Scientist: The target is the uncharacterized protein MSMEG_5790/MSMEI_5637 from Mycolicibacterium smegmatis: MPAGVDLEKETVITGRVVDGSGQAVGGAFVRLLDGSDEFTAEVVASATGDFRFFAAPGTWTVRALSSAGNGNVTVAPTGAGIHEVDVKVA

The starting antibody Fv is: VH: QVQLVQSGAEVKKPGSSVKVSCKASGGSFIRSSFSWVRQAPGQGLEYLGWIIPYSGYTKYNEKFKGRVTITADKSTSTAYMELSSLRSEDTAVYYCARRPFTSSSSGSGEYWGQGTMVTVSS VL: DVVMTQSPLSLPVTLGQPASISCRSSQSLVDFDGNTYLYWFQQRPGQSPRRLIYKVSNRASGVPDRFSGSGSGTDFTLKISRVEAEDVGVYYCMQVLQFPYTFGQGTKLEIK

Here is the predicted structure of the unmutated complex.
């Protein structure tokens, strides 16, 4: 978590991209889709599969595209803090 | 209420660098992505890259390999694009665009700065 | 890179008449999640680009209903049912399926 993040105010969606065996998948394109399933942002997951978004509370879809396959997951933070979710690709 | 104001026009010599600023107001700076797009005179639009300011996630169009650096300063709510080793074909209007991260069912929206003309002349 | 090809590149139109702009992508823009990542932008003279349509057919907030988008896979169309003077400008399709995101060449709409 970057220094200076105020977890009493910020909503953080974070996790790892993992394959079917649970192994981290680095370099995946991780896309954040809003409640209308509209493109919002895209990051490249770290070598260890990590991703992070600072977003408003509400319903989001995290979608991963990788060499190990594709996957998505829905996460619905209700307020501030860290909301962890892994994206399984196949 | 979201507004993006870019730095003023620049005239540069080939081989030099330019750094364009994009100051954001309204909304949450860190709950946004910032993109840079350019438009040569009388030409279409070309995507340079993007940043998610607080996290530092960046991605660059490989066409510019190593010449583009996109940064952000959360303390001033300002995104920057630096283009080095300037050539005459880099003459263009450079736009910043912001996409806020909201979960609204009507979409997140998209906001554009006014553009910054960069002229590269020998 | 995904290549986006527009036609026509120049489109003179009489006020009140319909206009149609075609866009073709070099590969399908349908993602595994079922979304088709094709966008349309308008750039009025002297202004910054403005998003008109997202995901083929969804109008962005504040876009008049005379603008509509359609298409599938690799072939897409932007239609203006009745052209108004304020519609003059350049229209771009854009893919957001994969980075780098790419634009068509633009179609300049003019009132004749």
């Amino acid at each position: 978590m970057p220094a200076g993040v105020d977890l009493e105010k910020e909503t953080v969606i974070t996790g790892r991209v993992v394959d079917g065996s649970g192994q981290a998948v680095g370099g995946a394109f991780v896309r954040l889709l809003d409640g209308s399933d509209e493109f919002t942002a895209e990051v490249v997951a770290s070598a260890t599969g990590d991703f992070r978004f600072f977003a408003a509370p509400g319903t989001w879809t995290v979608r991963a595209l990788s060499s190990a396959g594709n996957g998505n997951v829905t996460v619905a933070p209700t307020g501030a803090g860290i909301h962890e979710v892994d994206v399984k690709v196949a | 209420q979201v507004q993006l104001v870019q730095s003023g026009a620049e005239v540069k010599k080939p081989g030099s660098s330019v750094k364009v600023s994009c100051k954001a107001s309204g909304g949450s700076f860190i709950r946004s992505s910032f993109s840079w797009v350019r438009q040569a005179p009388g030409q279409g639009l070309e995507y340079l890259g993007w940043i998610i300011p607080y996290s530092g996630y960046t991605k660059y169009n490989e066409k510019f390999k190593g010449r583009v650096t996109i940064t952000a300063d959360k303390s001033t709510s300002t995104a920057y694009m630096e283009l080095s080793s300037l050539r005459s074909e880099d003459t263009a209007v450079y736009y910043c665009a912001r996409r806020p991260f909201t979960s609204s069912s009507s979409g997140s929206g998209e906001y554009w700065g006014q553009g910054t003309m960069v002229t590269v002349s020998s | 890179d995904v290549v986006m090809t527009q036609s026509p590149l120049s489109l003179p139109v009489t006020l009140g008449q319909p206009a149609s702009i075609s866009c073709r992508s070099s590969q399908s823009l349908v993602d595994f999640d079922g979304n088709t990542y094709l966008y349309w932008f308008q750039q009025r003279p002297g202004q910054s680009p403005r998003r008109l349509i997202y995901k083929v057919s969804n109008r962005a907030s504040g876009v008049p209903d005379r603008f509509s988008g359609s298409g599938s896979g690799t072939d897409f169309t932007l239609k203006i049912s009745r052209v108004e003077a304020e519609d003059v400008g350049v229209y771009y399709c854009m893919q957001v399926l994969q980075f780098p995101y790419t634009f068509g060449q633009g179609t300049k709409l003019e009132i004749k």

Colleague: Every structure and binding outcome here is computed rather than measured.

Scientist: Numbering sequentially along each chain, do VH Ser33→Asn and VL Phe32→Trp give better affinity than the starting design?

Colleague: No, poorer predicted affinity. The larger VL ring keeps target Arg63, Leu65, Asn70 and Gly71 and adds Asn72, while VH position 33 only grazes the target either way. Elsewhere, VH Ser103 loses target Pro57, Gly58 and Trp60. That may outweigh the gains, but neither swap can be singled out.

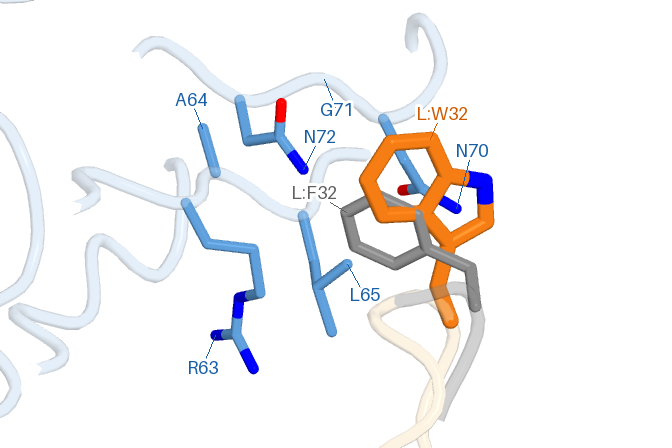
VL Phe32→Trp beside target Arg63, Leu65 and Asn72, with the old side chain gray, the new one orange and the target residues blue. Only one of the repeated predictions is pictured each time, with dashes for its possible hydrogen bonds; the text counts only contacts that most of the models share.

Scientist: Does VH Ser103→Ala favour binding or disfavour it?

Colleague: Neither, the predictions suggest, so the starting design remains the current lead. Alanine gives up serine's hydrogen bond to the target Pro57 backbone but still rests against Gly58 and Trp60. The hydroxyl appears dispensable.

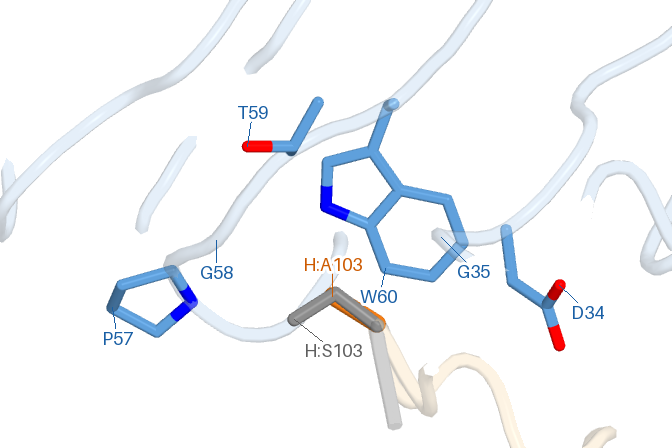
VH Ser103→Ala near target Pro57, Gly58 and Trp60.

Scientist: Suppose VH Arg99→Asn and VL Tyr54→His go in. What happens to binding?

Colleague: Predicted binding decreases. VH Asn99 hydrogen-bonds to the target Thr40 backbone, and VL His54 to target Glu38. However, target Phe39 loses its packing against both VH position 99 and VL Tyr37. Perhaps the new polar contacts cannot repay that loss, though the swaps' effects are entangled.

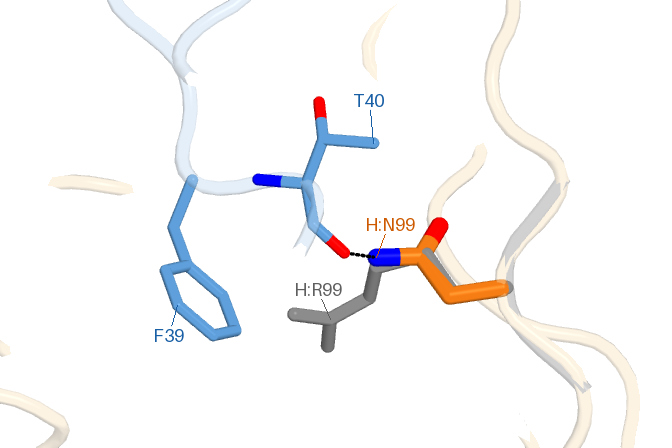
VH Arg99→Asn beside target Phe39 and Thr40.

Scientist: Do VH Ser103→Ala and VL Val96→Ile improve on the current lead's affinity?

Colleague: Yes, better predicted affinity, and both carry forward. VH Ala103 again drops the bond to target Pro57. VL Ile96, like valine, lies against target Phe39 and bonds through its backbone to target Arg31. Since the alanine alone is neutral, isoleucine probably helps, by itself or in combination. Its extra carbon may fill space better, although its partners are unchanged.

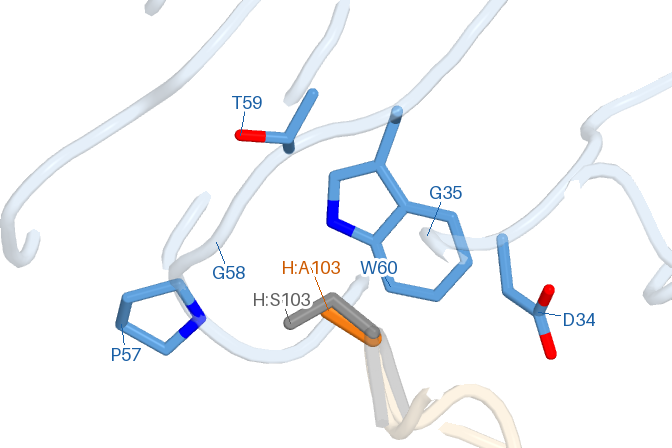
VH Ser103→Ala with target Gly35, Pro57, Gly58 and Trp60.

Scientist: Is binding favoured or disfavoured by VH Ser55→Met with VH Lys59→Val?

Colleague: Disfavoured, in the prediction. VH Met55 lies against target Arg52 and Phe54, but serine's hydrogen bond to the Arg52 backbone disappears, as does that from VH Tyr57. VH position 59 makes only glancing contact before and after. Trading hydrogen bonds for packing may be costly here, but either swap could be responsible.

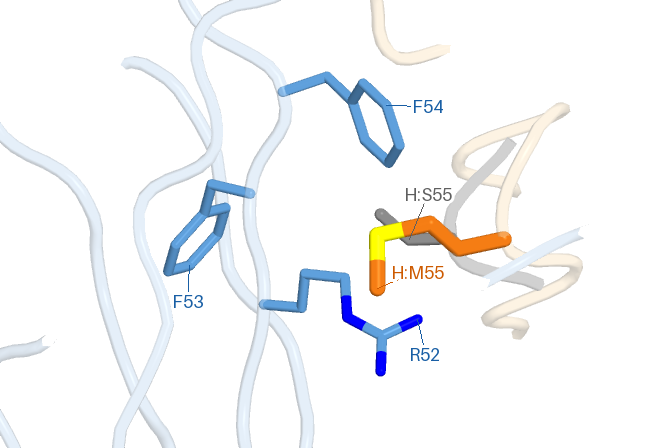
VH Ser55→Met beside target Arg52, Phe53 and Phe54.

Scientist: What happens to binding with VH Arg99→Gln?

Colleague: Predicted binding increases slightly, making this variant the current lead. Glutamine keeps target Thr40 and releases Phe39, while VH Trp50 gains packing on target Val43. So contact with Phe39 from this position seems optional, and its loss alone is unlikely to explain the asparagine variant.

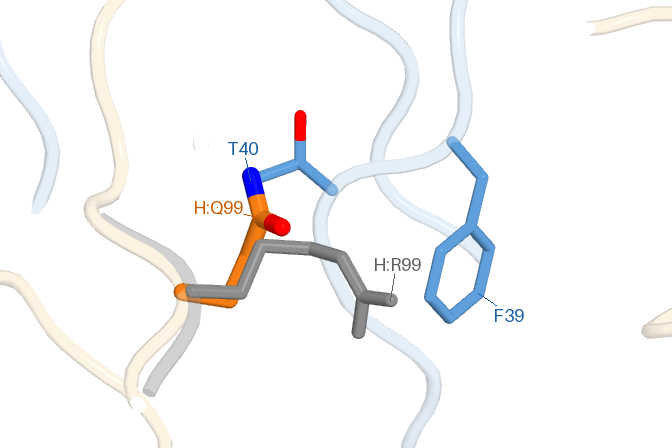
VH Arg99→Gln next to target Phe39 and Thr40.

Scientist: Do VH Ile30→Leu, VH Ser55→Glu, VH Thr102→Val and VL Tyr101→Phe give better affinity?

Colleague: No, about equal predicted affinity, so none is kept. VH Glu55 replaces a hydrogen bond to the target Arg52 backbone with a salt bridge to its side chain, and VL Phe101 settles against target Phe39. But VH Leu30 loses isoleucine's hold on target Val5, Glu10 and Phe54, and VH position 102 stays peripheral. Gains and losses may cancel.

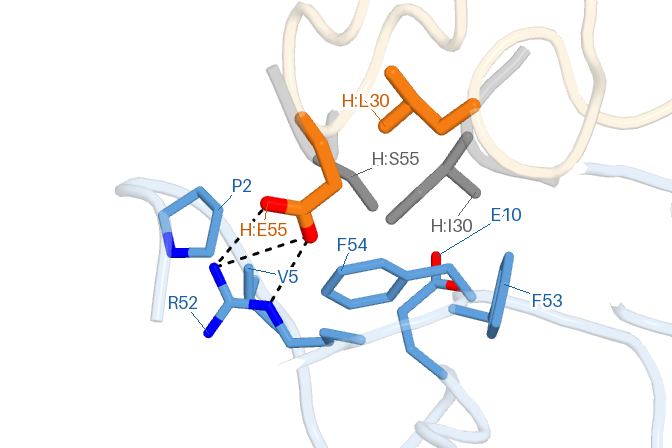
VH Ser55→Glu and VH Ile30→Leu with target Val5, Glu10, Arg52 and Phe54.

Scientist: Do VH Tyr54→Phe and VH Ala103→Ser favour binding or disfavour it?

Colleague: They are predicted to disfavour it. VH Ser103 regains its bond to target Pro57, and VH Phe54 still covers target Val5 and Phe54. Nearby, VH Ile30 loses target Phe54 and VH Ser55 its bond to target Arg52. Serine and alanine are about equal in the starting design, so suspicion falls on removing the tyrosine hydroxyl, though the ring's own contacts don't explain why.

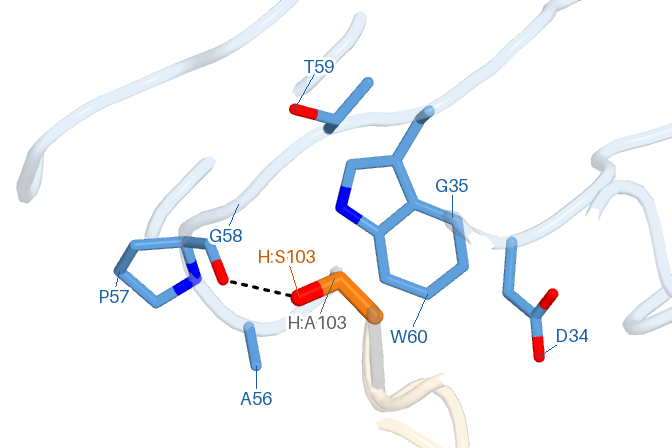
VH Ala103→Ser near target Gly35, Pro57 and Trp60.

Scientist: Suppose VH Arg31→Met goes in. How does binding respond?

Colleague: Predicted binding decreases sharply. Methionine retains packing on target Phe54 and Ala55 but loses Ala56 and the salt bridge to Glu10. Neighbouring VH Ile30 also loses target Glu10 and Phe54. A long, neutral side chain cannot replace the charge pair, which probably anchors this loop.

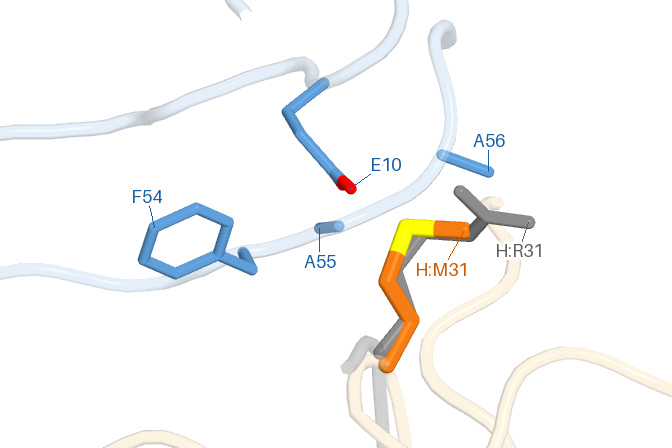
VH Arg31→Met beside target Glu10, Phe54, Ala55 and Ala56.

Scientist: Is affinity better with VH Arg31→Ile, VH Tyr57→Arg, VH Phe101→Asn and VL Tyr54→Ser?

Colleague: No, predicted affinity is far poorer. The modelled complex is too uncertain to read new contacts from. The swaps remove the charge that pairs with target Glu10, along with aromatic rings that meet target Val43, Ala41 and Glu38. Losing the arginine might suffice, but the blame cannot be divided.

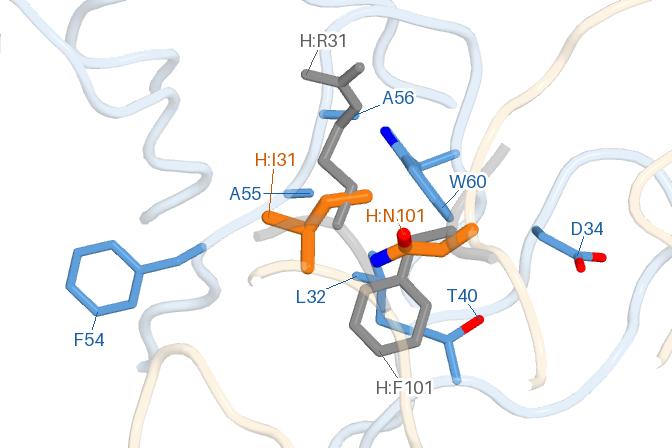
VH Phe101→Asn and VH Arg31→Ile near target Leu32, Thr40, Phe54 and Ala55, with the old binder laid onto the new pose.

Scientist: Do VH Gln99→Lys, VH Phe101→Leu, VH Thr102→Ser and VH Ser105→Pro favour binding or disfavour it?

Colleague: They slightly favour predicted binding, and all join the current lead. VH Leu101 gives up target Thr40 but reaches Leu32 and Phe53, keeping Ala41, Ala55 and the backbone bond to Ala56. Leucine may fit that hydrophobic patch better than a flat ring. VH Lys99 adds target Phe39, the VH Pro105 backbone bonds to target Ser36, and VH Ser102 remains marginal. No swap earns the credit alone.

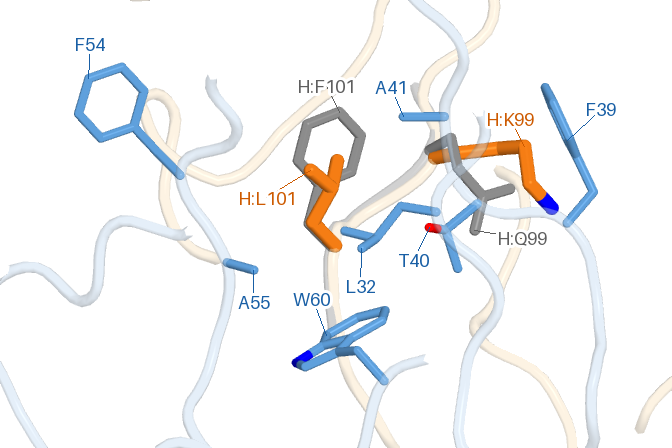
VH Phe101→Leu and VH Gln99→Lys with target Leu32, Phe39, Thr40, Ala41 and Ala55.

Scientist: What does VH Leu101→Val do to binding?

Colleague: Modelled binding decreases greatly. Valine touches target Ala55 and Trp60 but loses Leu32, Ala41, Phe53 and the backbone bond to Ala56. Being hydrophobic is apparently not enough: valine is shorter and branches closer to the backbone, so it probably cannot reach where leucine and phenylalanine do.

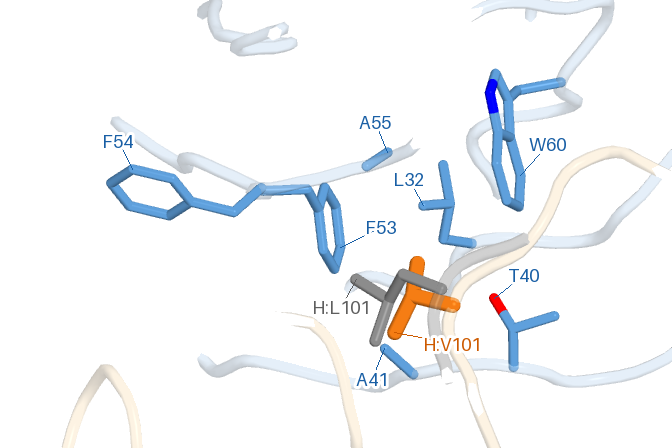
VH Leu101→Val among target Leu32, Ala41, Phe53, Ala55 and Trp60.

Scientist: Does VH Pro105→His give better affinity than the current lead?

Colleague: No, about equal predicted affinity, so proline stays. Histidine only brushes target Asp34. The backbone bonds from VH positions 105 and 106 to target Ser36 go, but the VH Ser106 side chain bonds there instead, which may compensate.

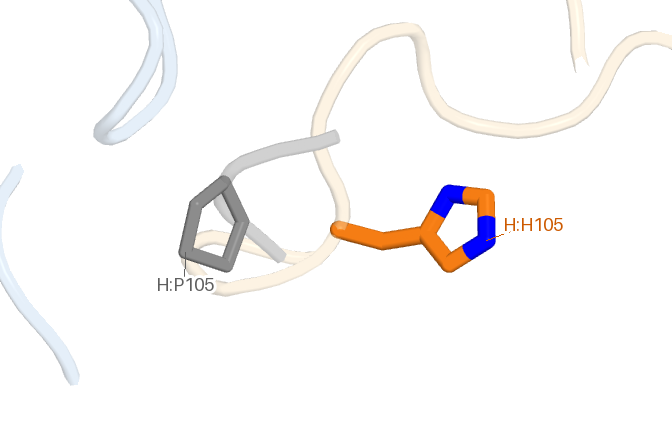
VH Pro105→His, with the old binder laid onto the new pose and no target residue close enough to draw.

Scientist: Does VL Tyr37→Trp favour binding or disfavour it?

Colleague: It slightly favours predicted binding and is kept. Tyrosine only skims target Leu33 and Phe39, whereas the broader indole packs against both. That hydrophobic contact plausibly supplies the gain, perhaps tempered by VL Asp33 now sitting near the similarly negative target Asp37.

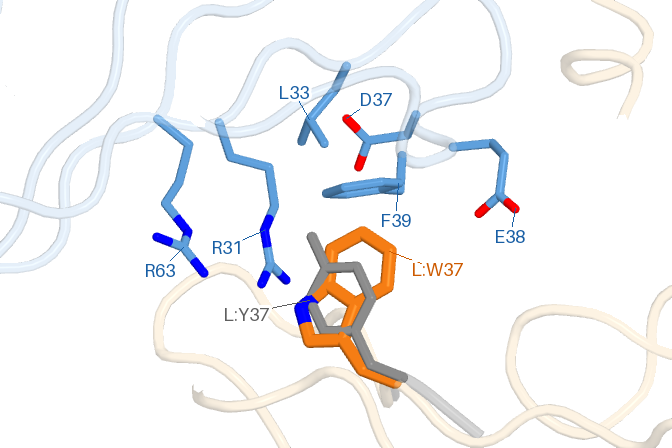
VL Tyr37→Trp beside target Leu33, Asp37 and Phe39.

Scientist: Which design comes out best overall?

Colleague: That variant, with predicted binding far better than at the start. It carries VH Arg99→Lys, Phe101→Leu, Thr102→Ser, Ser103→Ala and Ser105→Pro, plus VL Tyr37→Trp and Val96→Ile: VH: QVQLVQSGAEVKKPGSSVKVSCKASGGSFIRSSFSWVRQAPGQGLEYLGWIIPYSGYTKYNEKFKGRVTITADKSTSTAYMELSSLRSEDTAVYYCARKPLSASPSGSGEYWGQGTMVTVSS VL: DVVMTQSPLSLPVTLGQPASISCRSSQSLVDFDGNTWLYWFQQRPGQSPRRLIYKVSNRASGVPDRFSGSGSGTDFTLKISRVEAEDVGVYYCMQILQFPYTFGQGTKLEIK

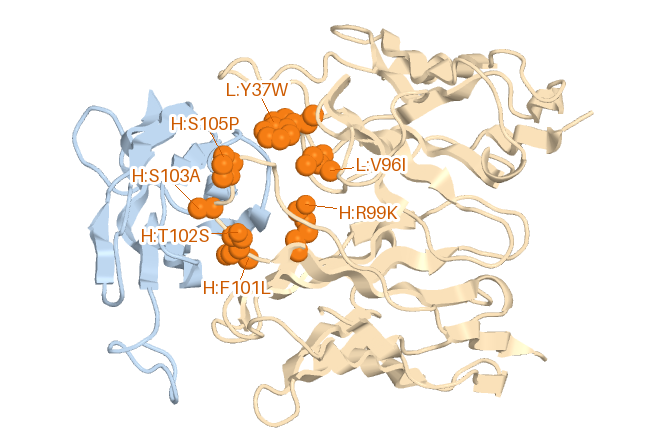
The final complex, with the target pale blue, the binder pale orange and side chains that differ from the start as orange spheres.

Scientist: So what does this target want from a binder?

Colleague: Most clearly, the predictions favour arginine at VH 31, paired with target Glu10, and a hydrophobic side chain at VH 101 with enough reach, such as leucine against target Leu32 and Phe53. More tentatively, they favour VL Trp37 and VL Ile96 around target Phe39, and keeping VH Tyr54. Alanine or serine suits VH 103, glutamine or lysine serves at VH 99, and VH 105 tolerates variety. Salt bridges from VL Asp31 to target Arg63 and VL Arg51 to target Glu38 persist, though no swap tests them.

The predictions argue against neutralising VH Arg31 or shortening VH 101 to valine. They also caution against judging a swap by its new contacts alone, since others may be lost elsewhere.